Engineer: The target is the mitochondrial redox protein fmp46 from leotiomyceta, possibly just one domain: MFRAGKTLDVITLFHRPSVQASVRAQTVLRQAAAQASQSATEDQASDHSHQNATVTRTDPFDLEVTEAPPTPDQLRSIFEYVGSGRAGELVKGAASESDALRKVKEDGGLFIRPVTVDWNEGRAVIGDNDSEILKLLKMDKKSEAGP

The starting nanobody, numbered sequentially along its chain: QVQLVESGGGLVQAGGSLRLSCAASGRTDSINVMGWFRQAQGKEREFVATIVSSINYTYYTNSVKGRFTISRDDATNTVYLQMNSLKPEDTAIYYCAAAIFLRLRLVQRPDFYDYWGQGTQVTVSS

Predicted complex (target, then binder):
């Protein structure tokens, strides 16, 4: 509902609460979403003198957390985002992307969580690495507007 | 292979409404993104609206926000564009488009889309 007619970046966490790495990824993403919302609220009175160098994203994003496995279309996009040869990192026992698609359709539990996806930029992070998640969000510590 | 067929265009007075339909057939299970573009005489084809049902996403160009609504019926693979409060500047050929891959940053670009309809004329008279 709130996304209709808005231009927010859409970030999905494919989550499994029973997996501790997935809980850690969710925590990082929720904290990042809160930080981005606070920055967006302050844009009108912006003072560029010395912003927090740890967080560079100034635009809010829409975080969706789902326990559902990706749809076939979503999974094809995720394969494109992560690059060839990584089907086995995303789907337990998969030998190829087509094998992965078939396996998840039959048993969504075979999709390995967590996976964080930025549908706008076409990026995905497998696992709970804080640095990689923040880099996906453009919130890593290289906080400098380029030339 | 996917085929897109638009319908619902026509002549309408300013302030009126039209509903465009785009029926998709063929291998529609591979379609992730659907959208509408328009092309006025002497102008480049421009983005109007997009819908991605799998993530509950819609997006509109600024000039149509609040007046146009995109929706999709996944059971019939049909996308609709409800156009209200029509203005003469909305006069154009309206094209339905579909893409296999999801990349929201690119949905406003015509070259992102893999399949196109033939277009339907919308003419808004003053």
């Amino acid at each position: 509902m709130f996304r209709a007619g808005k231009t927010l970046d859409v970030i999905t966490l494919f989550h499994r609460p029973s997996v501790q790495a997935s809980v850690r990824a969710q925590t990082v993403l929720r904290q990042a979403a809160a930080q981005a919302s606070q920055s967006a609220t302050e844009d009108q009175a912006s003072d560029h003198s010395h912003q927090n160098a740890t967080v560079t994203r100034t635009d809010p994003f829409d975080l969706e957390v789902t326990e559902a496995p990706p749809t076939p279309d979503q999974l094809r996009s995720i394969f494109e985002y992560v690059g060839s040869g990584r089907a086995g990192e995303l789907v337990k026992g998969a030998a190829s992307e087509s094998d992965a698609l078939r396996k998840v359709k039959e048993d969504g539990g075979l999709f390995i969580r967590p996976v964080t996806v930025d549908w706008n930029e076409g990026r995905a992070v497998i696992g709970d690495n804080d640095s990689e998640i923040l880099k996906l969000l453009k919130m890593d510590k290289k906080s400098e507007a380029g030339p | 292979q996917v085929q897109l067929v638009e319908s619902g265009g026509g002549l309408v007075q300013a302030g009126g409404s039209l509903r465009l339909s785009c029926a998709a057939s063929g291998r529609t299970d591979s379609i992730n993104v659907m959208g509408w573009f328009r092309q006025a005489q002497g102008k480049e084809r421009e983005f109007v609206a997009t819908i991605v049902s799998s993530i509950n996403y819609t997006y509109y160009t600024n000039s149509v926000k609040g007046r146009f609504t995109i929706s999709r019926d996944d059971a019939t693979n049909t996308v609709y564009l409800q156009m209200n409060s029509l203005k003469p500047e909305d006069t154009a050929i309206y094209y339905c488009a579909a893409a296999i891959f999801l990349r929201l940053r690119l949905v406003q670009r015509p070259d992102f889309y893999d399949y196109w309809g033939q277009g339907t004329q919308v003419t808004v008279s003053s």

Analyst: Every structure and binding effect here is computed, not measured.

Engineer: The binder's R105, in CDR3, forms a salt bridge with target E121 and a backbone hydrogen bond with target N120. What's R105→D likely to do to binding?

Analyst: Likely little, so the working design stays. Aspartate has no reliable modelled placement, leaving it unclear why reversing the charge costs so little.

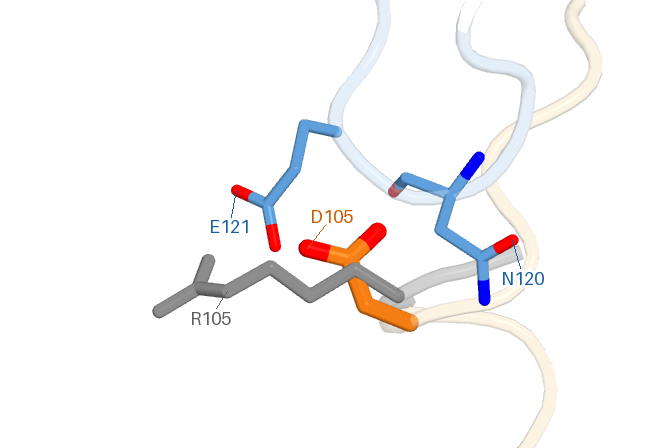
R105→D near target N120 and E121, with the old side chain gray, the new one orange and target residues blue. These views use one predicted model apiece and draw its polar contacts as dashes; some don't hold up in repeat predictions, and the text doesn't count them.

Engineer: In CDR2, Y57 rests against target V10 and Y59 against target T7. How would you describe the impact of Y57→D/Y59→N?

Analyst: Negative, most likely. Neither replacement can be placed with confidence. Small polar groups probably cover this patch less well than rings, though the mutations can't be judged separately.

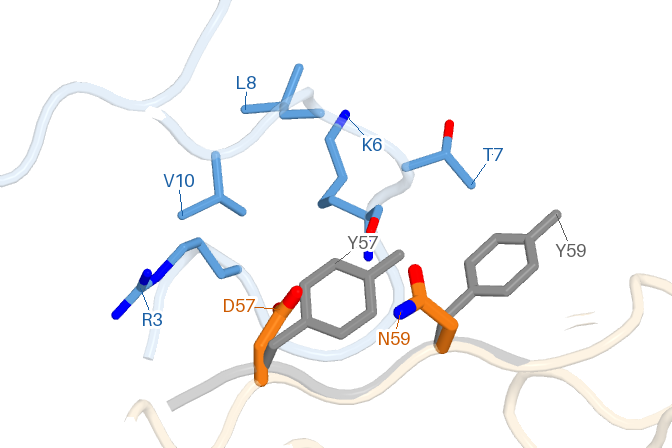
Y57→D/Y59→N laid onto the earlier pose, with target T7, L8 and V10.

Engineer: CDR2's S54 grazes target Q74, and CDR3's I100 has no lasting contact. How does S54→M/I100→P alter the interaction?

Analyst: The predicted interaction is enhanced, and this becomes the working design. M54 lies against target D73, Q74 and W119, and its backbone hydrogen-bonds to Q74. P100 makes no stable contact. Methionine's reach plausibly helps, but proline might also contribute by stiffening its loop.

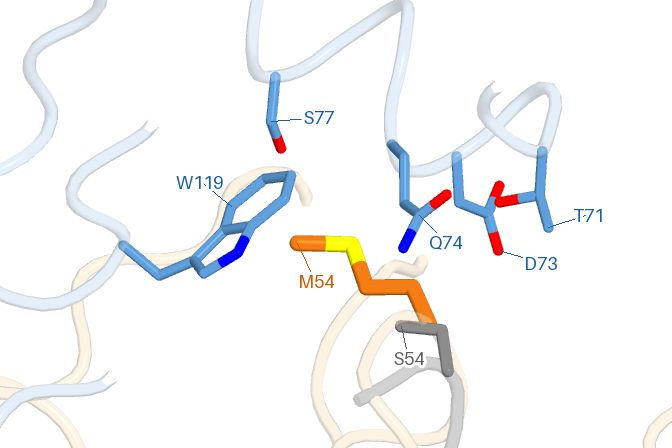
S54→M with target D73, Q74, S77 and W119.

Engineer: In CDR2, N56 brushes target M1, F2 and R3, while T58 touches F2 and hydrogen-bonds to R3's backbone. Will N56→S/T58→I engage the target more strongly?

Analyst: Yes, in the prediction, so both carry forward. Neither new residue holds a steady contact, so the contacts don't explain the gain.

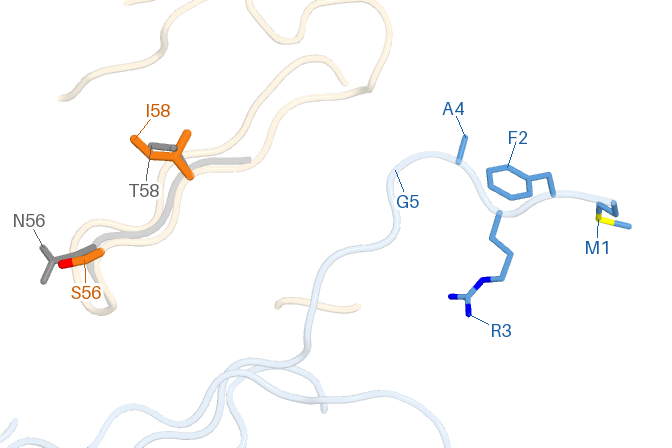
N56→S/T58→I beside target M1 through G5.

Engineer: CDR3's F101 leans on the target helix at R76 and E80. If I order F101→W, should I expect better or worse binding?

Analyst: Worse; predicted binding drops. Tryptophan touches target S77, E80 and Y81 but leaves R76. The larger ring may fit this helix surface less comfortably.

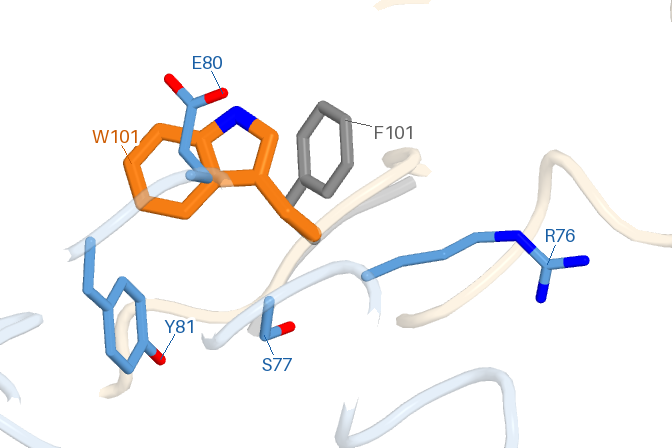
F101→W with target R76, S77, E80 and Y81.

Engineer: The binder's Y59 touches target G5 and T7, and F101 still meets target R76 and E80. Does Y59→T/F101→P weaken the interaction?

Analyst: Yes, the prediction is far weaker. Neither new residue has a dependable placement. Losing both rings probably removes useful packing, and proline may distort CDR3, but their shares are unknown.

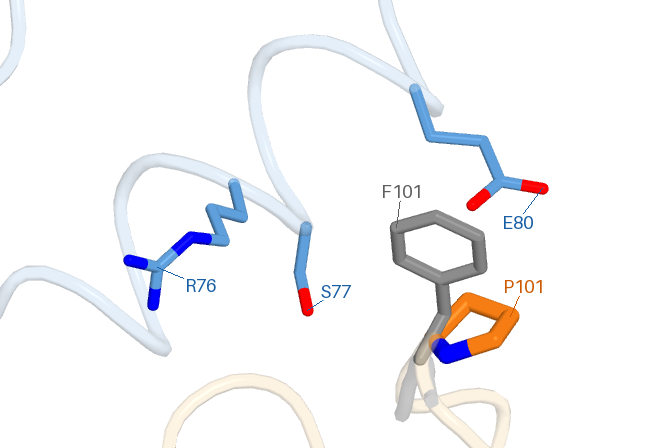
F101→P with target R76, S77 and E80.

Engineer: CDR1's I31 only skims target D73. What's I31→S likely to do?

Analyst: Likely enhance binding, and it joins the working design. Serine has no stable target contact. The binder's D29 now meets target R76, while its N32 loses a hydrogen bond to target S77. Perhaps a small polar residue lets the loop settle differently.

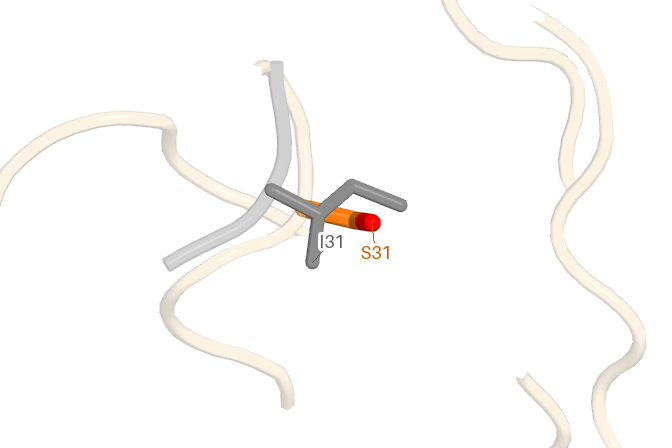
I31→S, with no target residue near enough to draw.

Engineer: The binder's S56 has no lasting contact, and F101 lies against target R76 and E80. How would you describe the impact of S56→N/F101→W?

Analyst: Negative, most likely. N56 finds no steady partner, and W101 touches target S77 and E80 but again leaves R76. Binder Y59 gains contact with target T7, and binder R103 with target E121, without rescuing it. Tryptophan's earlier result makes it a suspect, though asparagine may contribute.

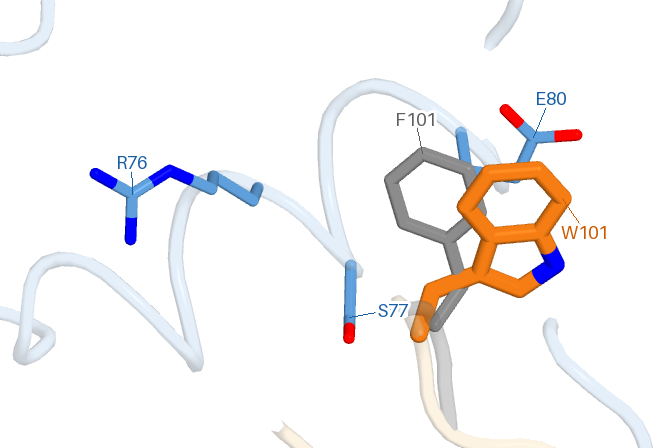
F101→W with target R76, S77 and E80.

Engineer: In CDR3, L102 touches target W119, and its backbone hydrogen-bonds to target S77 and Y81. D111 has no steady contact. How does L102→M/D111→N alter the interaction?

Analyst: The modelled interaction is diminished. M102 keeps only the Y81 bond, and N111 finds no partner. Binder Y57 gains contacts, but binder D29, N32 and F101 lose some with the target helix. Branched leucine may suit W119 better, although the lost charge at 111 could matter too.

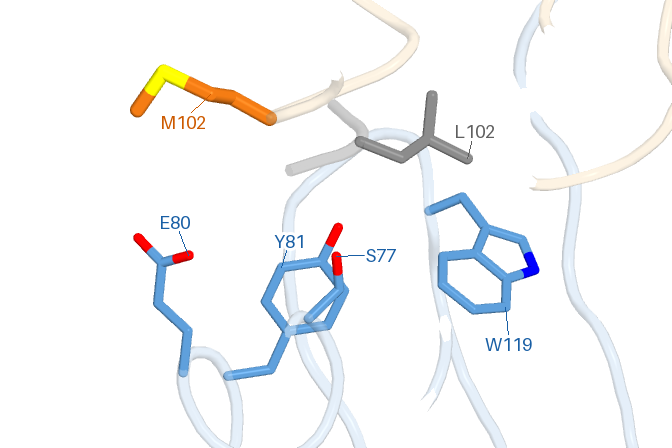
L102→M with target S77, E80, Y81 and W119.

Engineer: The binder's Y57 now hydrogen-bonds to target T7. Will Y57→F engage the target more strongly?

Analyst: Yes, it's predicted to, and it enters the working design. F57 nestles against target G5, L8 and V10. Binder I58 gains contact with target A4 and a backbone hydrogen bond with G5, which binder Y59 also touches. Some contacts with target R76 and S77 go. Removing the hydroxyl apparently lets the ring settle onto a nonpolar patch.

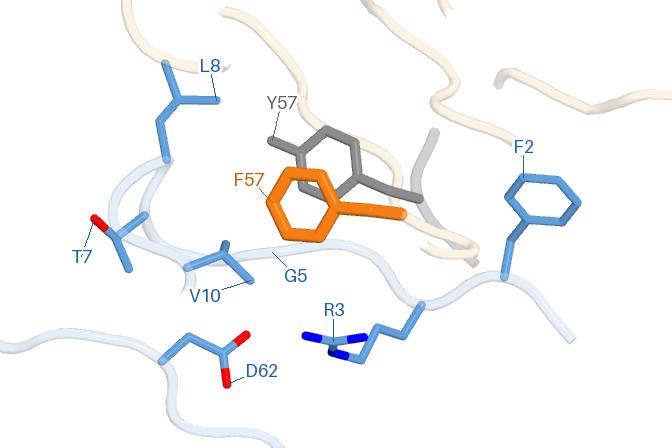
Y57→F with target G5, T7, L8 and V10.

Engineer: The binder's S56 now touches target F2 and pairs backbones with target R3. Should I expect an S56→N variant to bind better or worse?

Analyst: Worse, by the prediction. Asparagine keeps those contacts, but the salt bridge between binder R103 and target E80 disappears. The effect may be indirect, since the local contacts don't explain it.

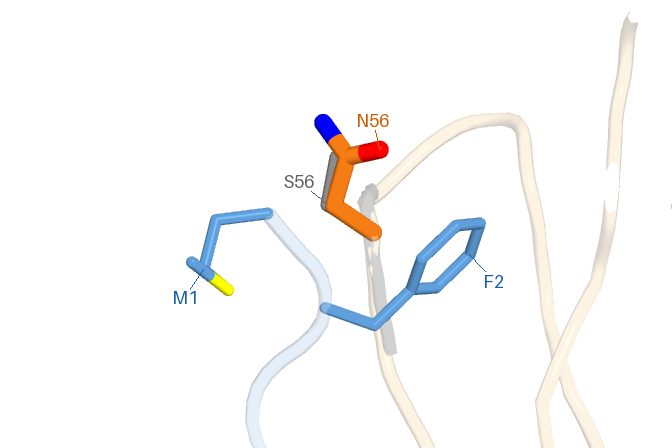
S56→N with target M1 and F2.

Engineer: In CDR2, S53 touches target F2, and F57 covers target G5, L8 and V10. Does S53→R/F57→L weaken the interaction?

Analyst: Yes, it's expected to. R53 forms a salt bridge with target D73, but L57 holds no stable contact and the binder shifts. Some contacts with target R76 and S77 return, while CDR2 loses others with target F2, Q74 and W119. Either arginine's bulk or the missing ring could unseat the loop.

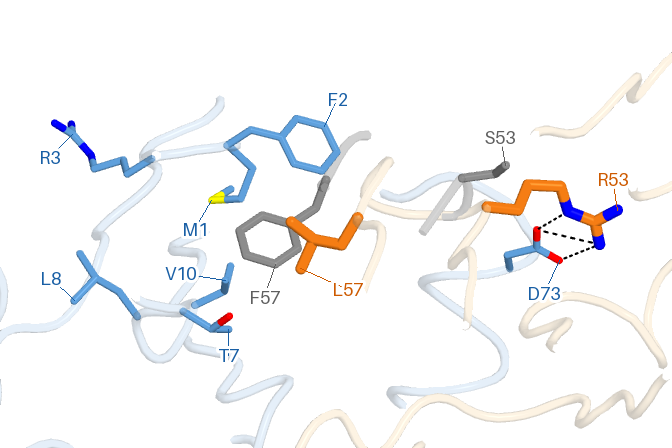
S53→R/F57→L with target F2, L8, V10 and D73.

Engineer: The binder's M54 lies along target D73, Q74 and S77, with a backbone hydrogen bond to Q74. What's M54→F likely to do?

Analyst: Likely diminish binding. Phenylalanine keeps the D73 and Q74 contacts and trades S77 for target W119, while binder R103 loses its salt bridge to target E80. A rigid ring may adapt less well here than flexible methionine.

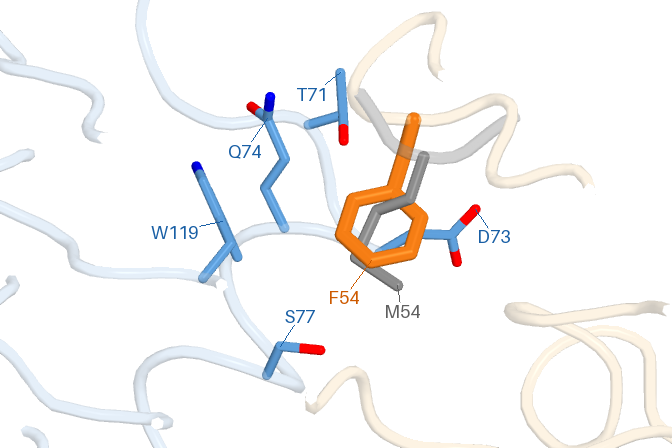
M54→F with target D73, Q74, S77 and W119.

Engineer: CDR1's D29 grazes target D73, and CDR2's S56 meets target F2 and R3. How would you describe the impact of D29→S/S56→N?

Analyst: Negligible, most likely, so the working design stays. S29 still only grazes D73, and N56 keeps serine's contacts while adding target M1. Since S56→N alone is predicted to hurt, D29→S may offset it.

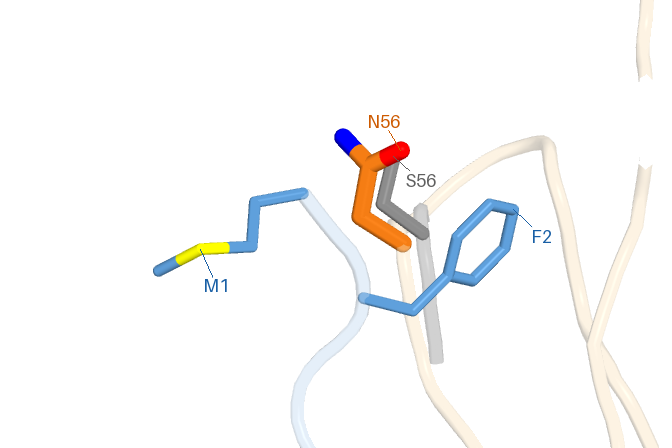
S56→N with target M1 and F2.

Engineer: In CDR2, I55 rests on target W119, and Y59 on target G5, T7 and L8. How does I55→M/Y59→Q alter the interaction?

Analyst: The predicted interaction is greatly diminished. M55 scarcely reaches W119, and Q59 only brushes T7. The binder shifts, gaining a salt bridge from its D29 to target R76 but losing CDR2 contacts with target F2, D73 and Q74. Both original side chains probably help seat the loop, though neither is tested alone.

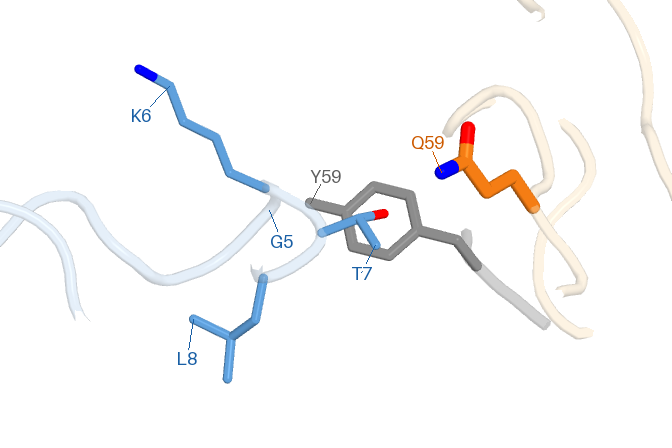
Y59→Q with target G5, K6, T7 and L8.

Engineer: Which design comes out best overall?

Analyst: The one carrying I31→S/S54→M/N56→S/Y57→F/T58→I/I100→P: QVQLVESGGGLVQAGGSLRLSCAASGRTDSSNVMGWFRQAQGKEREFVATIVSMISFIYYTNSVKGRFTISRDDATNTVYLQMNSLKPEDTAIYYCAAAPFLRLRLVQRPDFYDYWGQGTQVTVSS

It's predicted to bind far better than the start, with moderate confidence in the modelled interface.

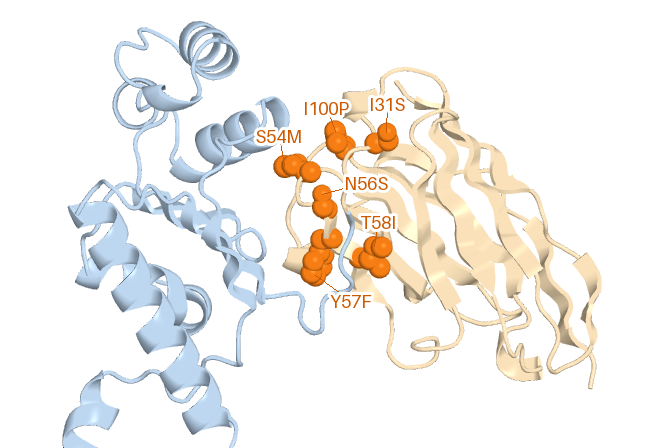
The final complex, with the target pale blue, the binder pale orange and side chains changed from the start as orange spheres.

Engineer: What does this target want from a binder?

Analyst: The predictions favor a CDR2 that follows the target's N-terminal loop, with S56 and I58 pairing with its backbone and aromatic F57 and Y59 covering target G5, T7, L8 and V10. They favor flexible methionine at binder position 54 against the target helix, and small polar serine at 31.

The binder's branched, nonpolar I55, L102 and L104 gather around target W119. Its positively charged R103 and R105 pair with target E80 and E121, though R105's charge may be dispensable.

The predictions argue against tryptophan at binder position 101, phenylalanine at 54 and asparagine alone at 56. Every variant removing the ring at 57 or 59 also fares worse, although each carries another mutation.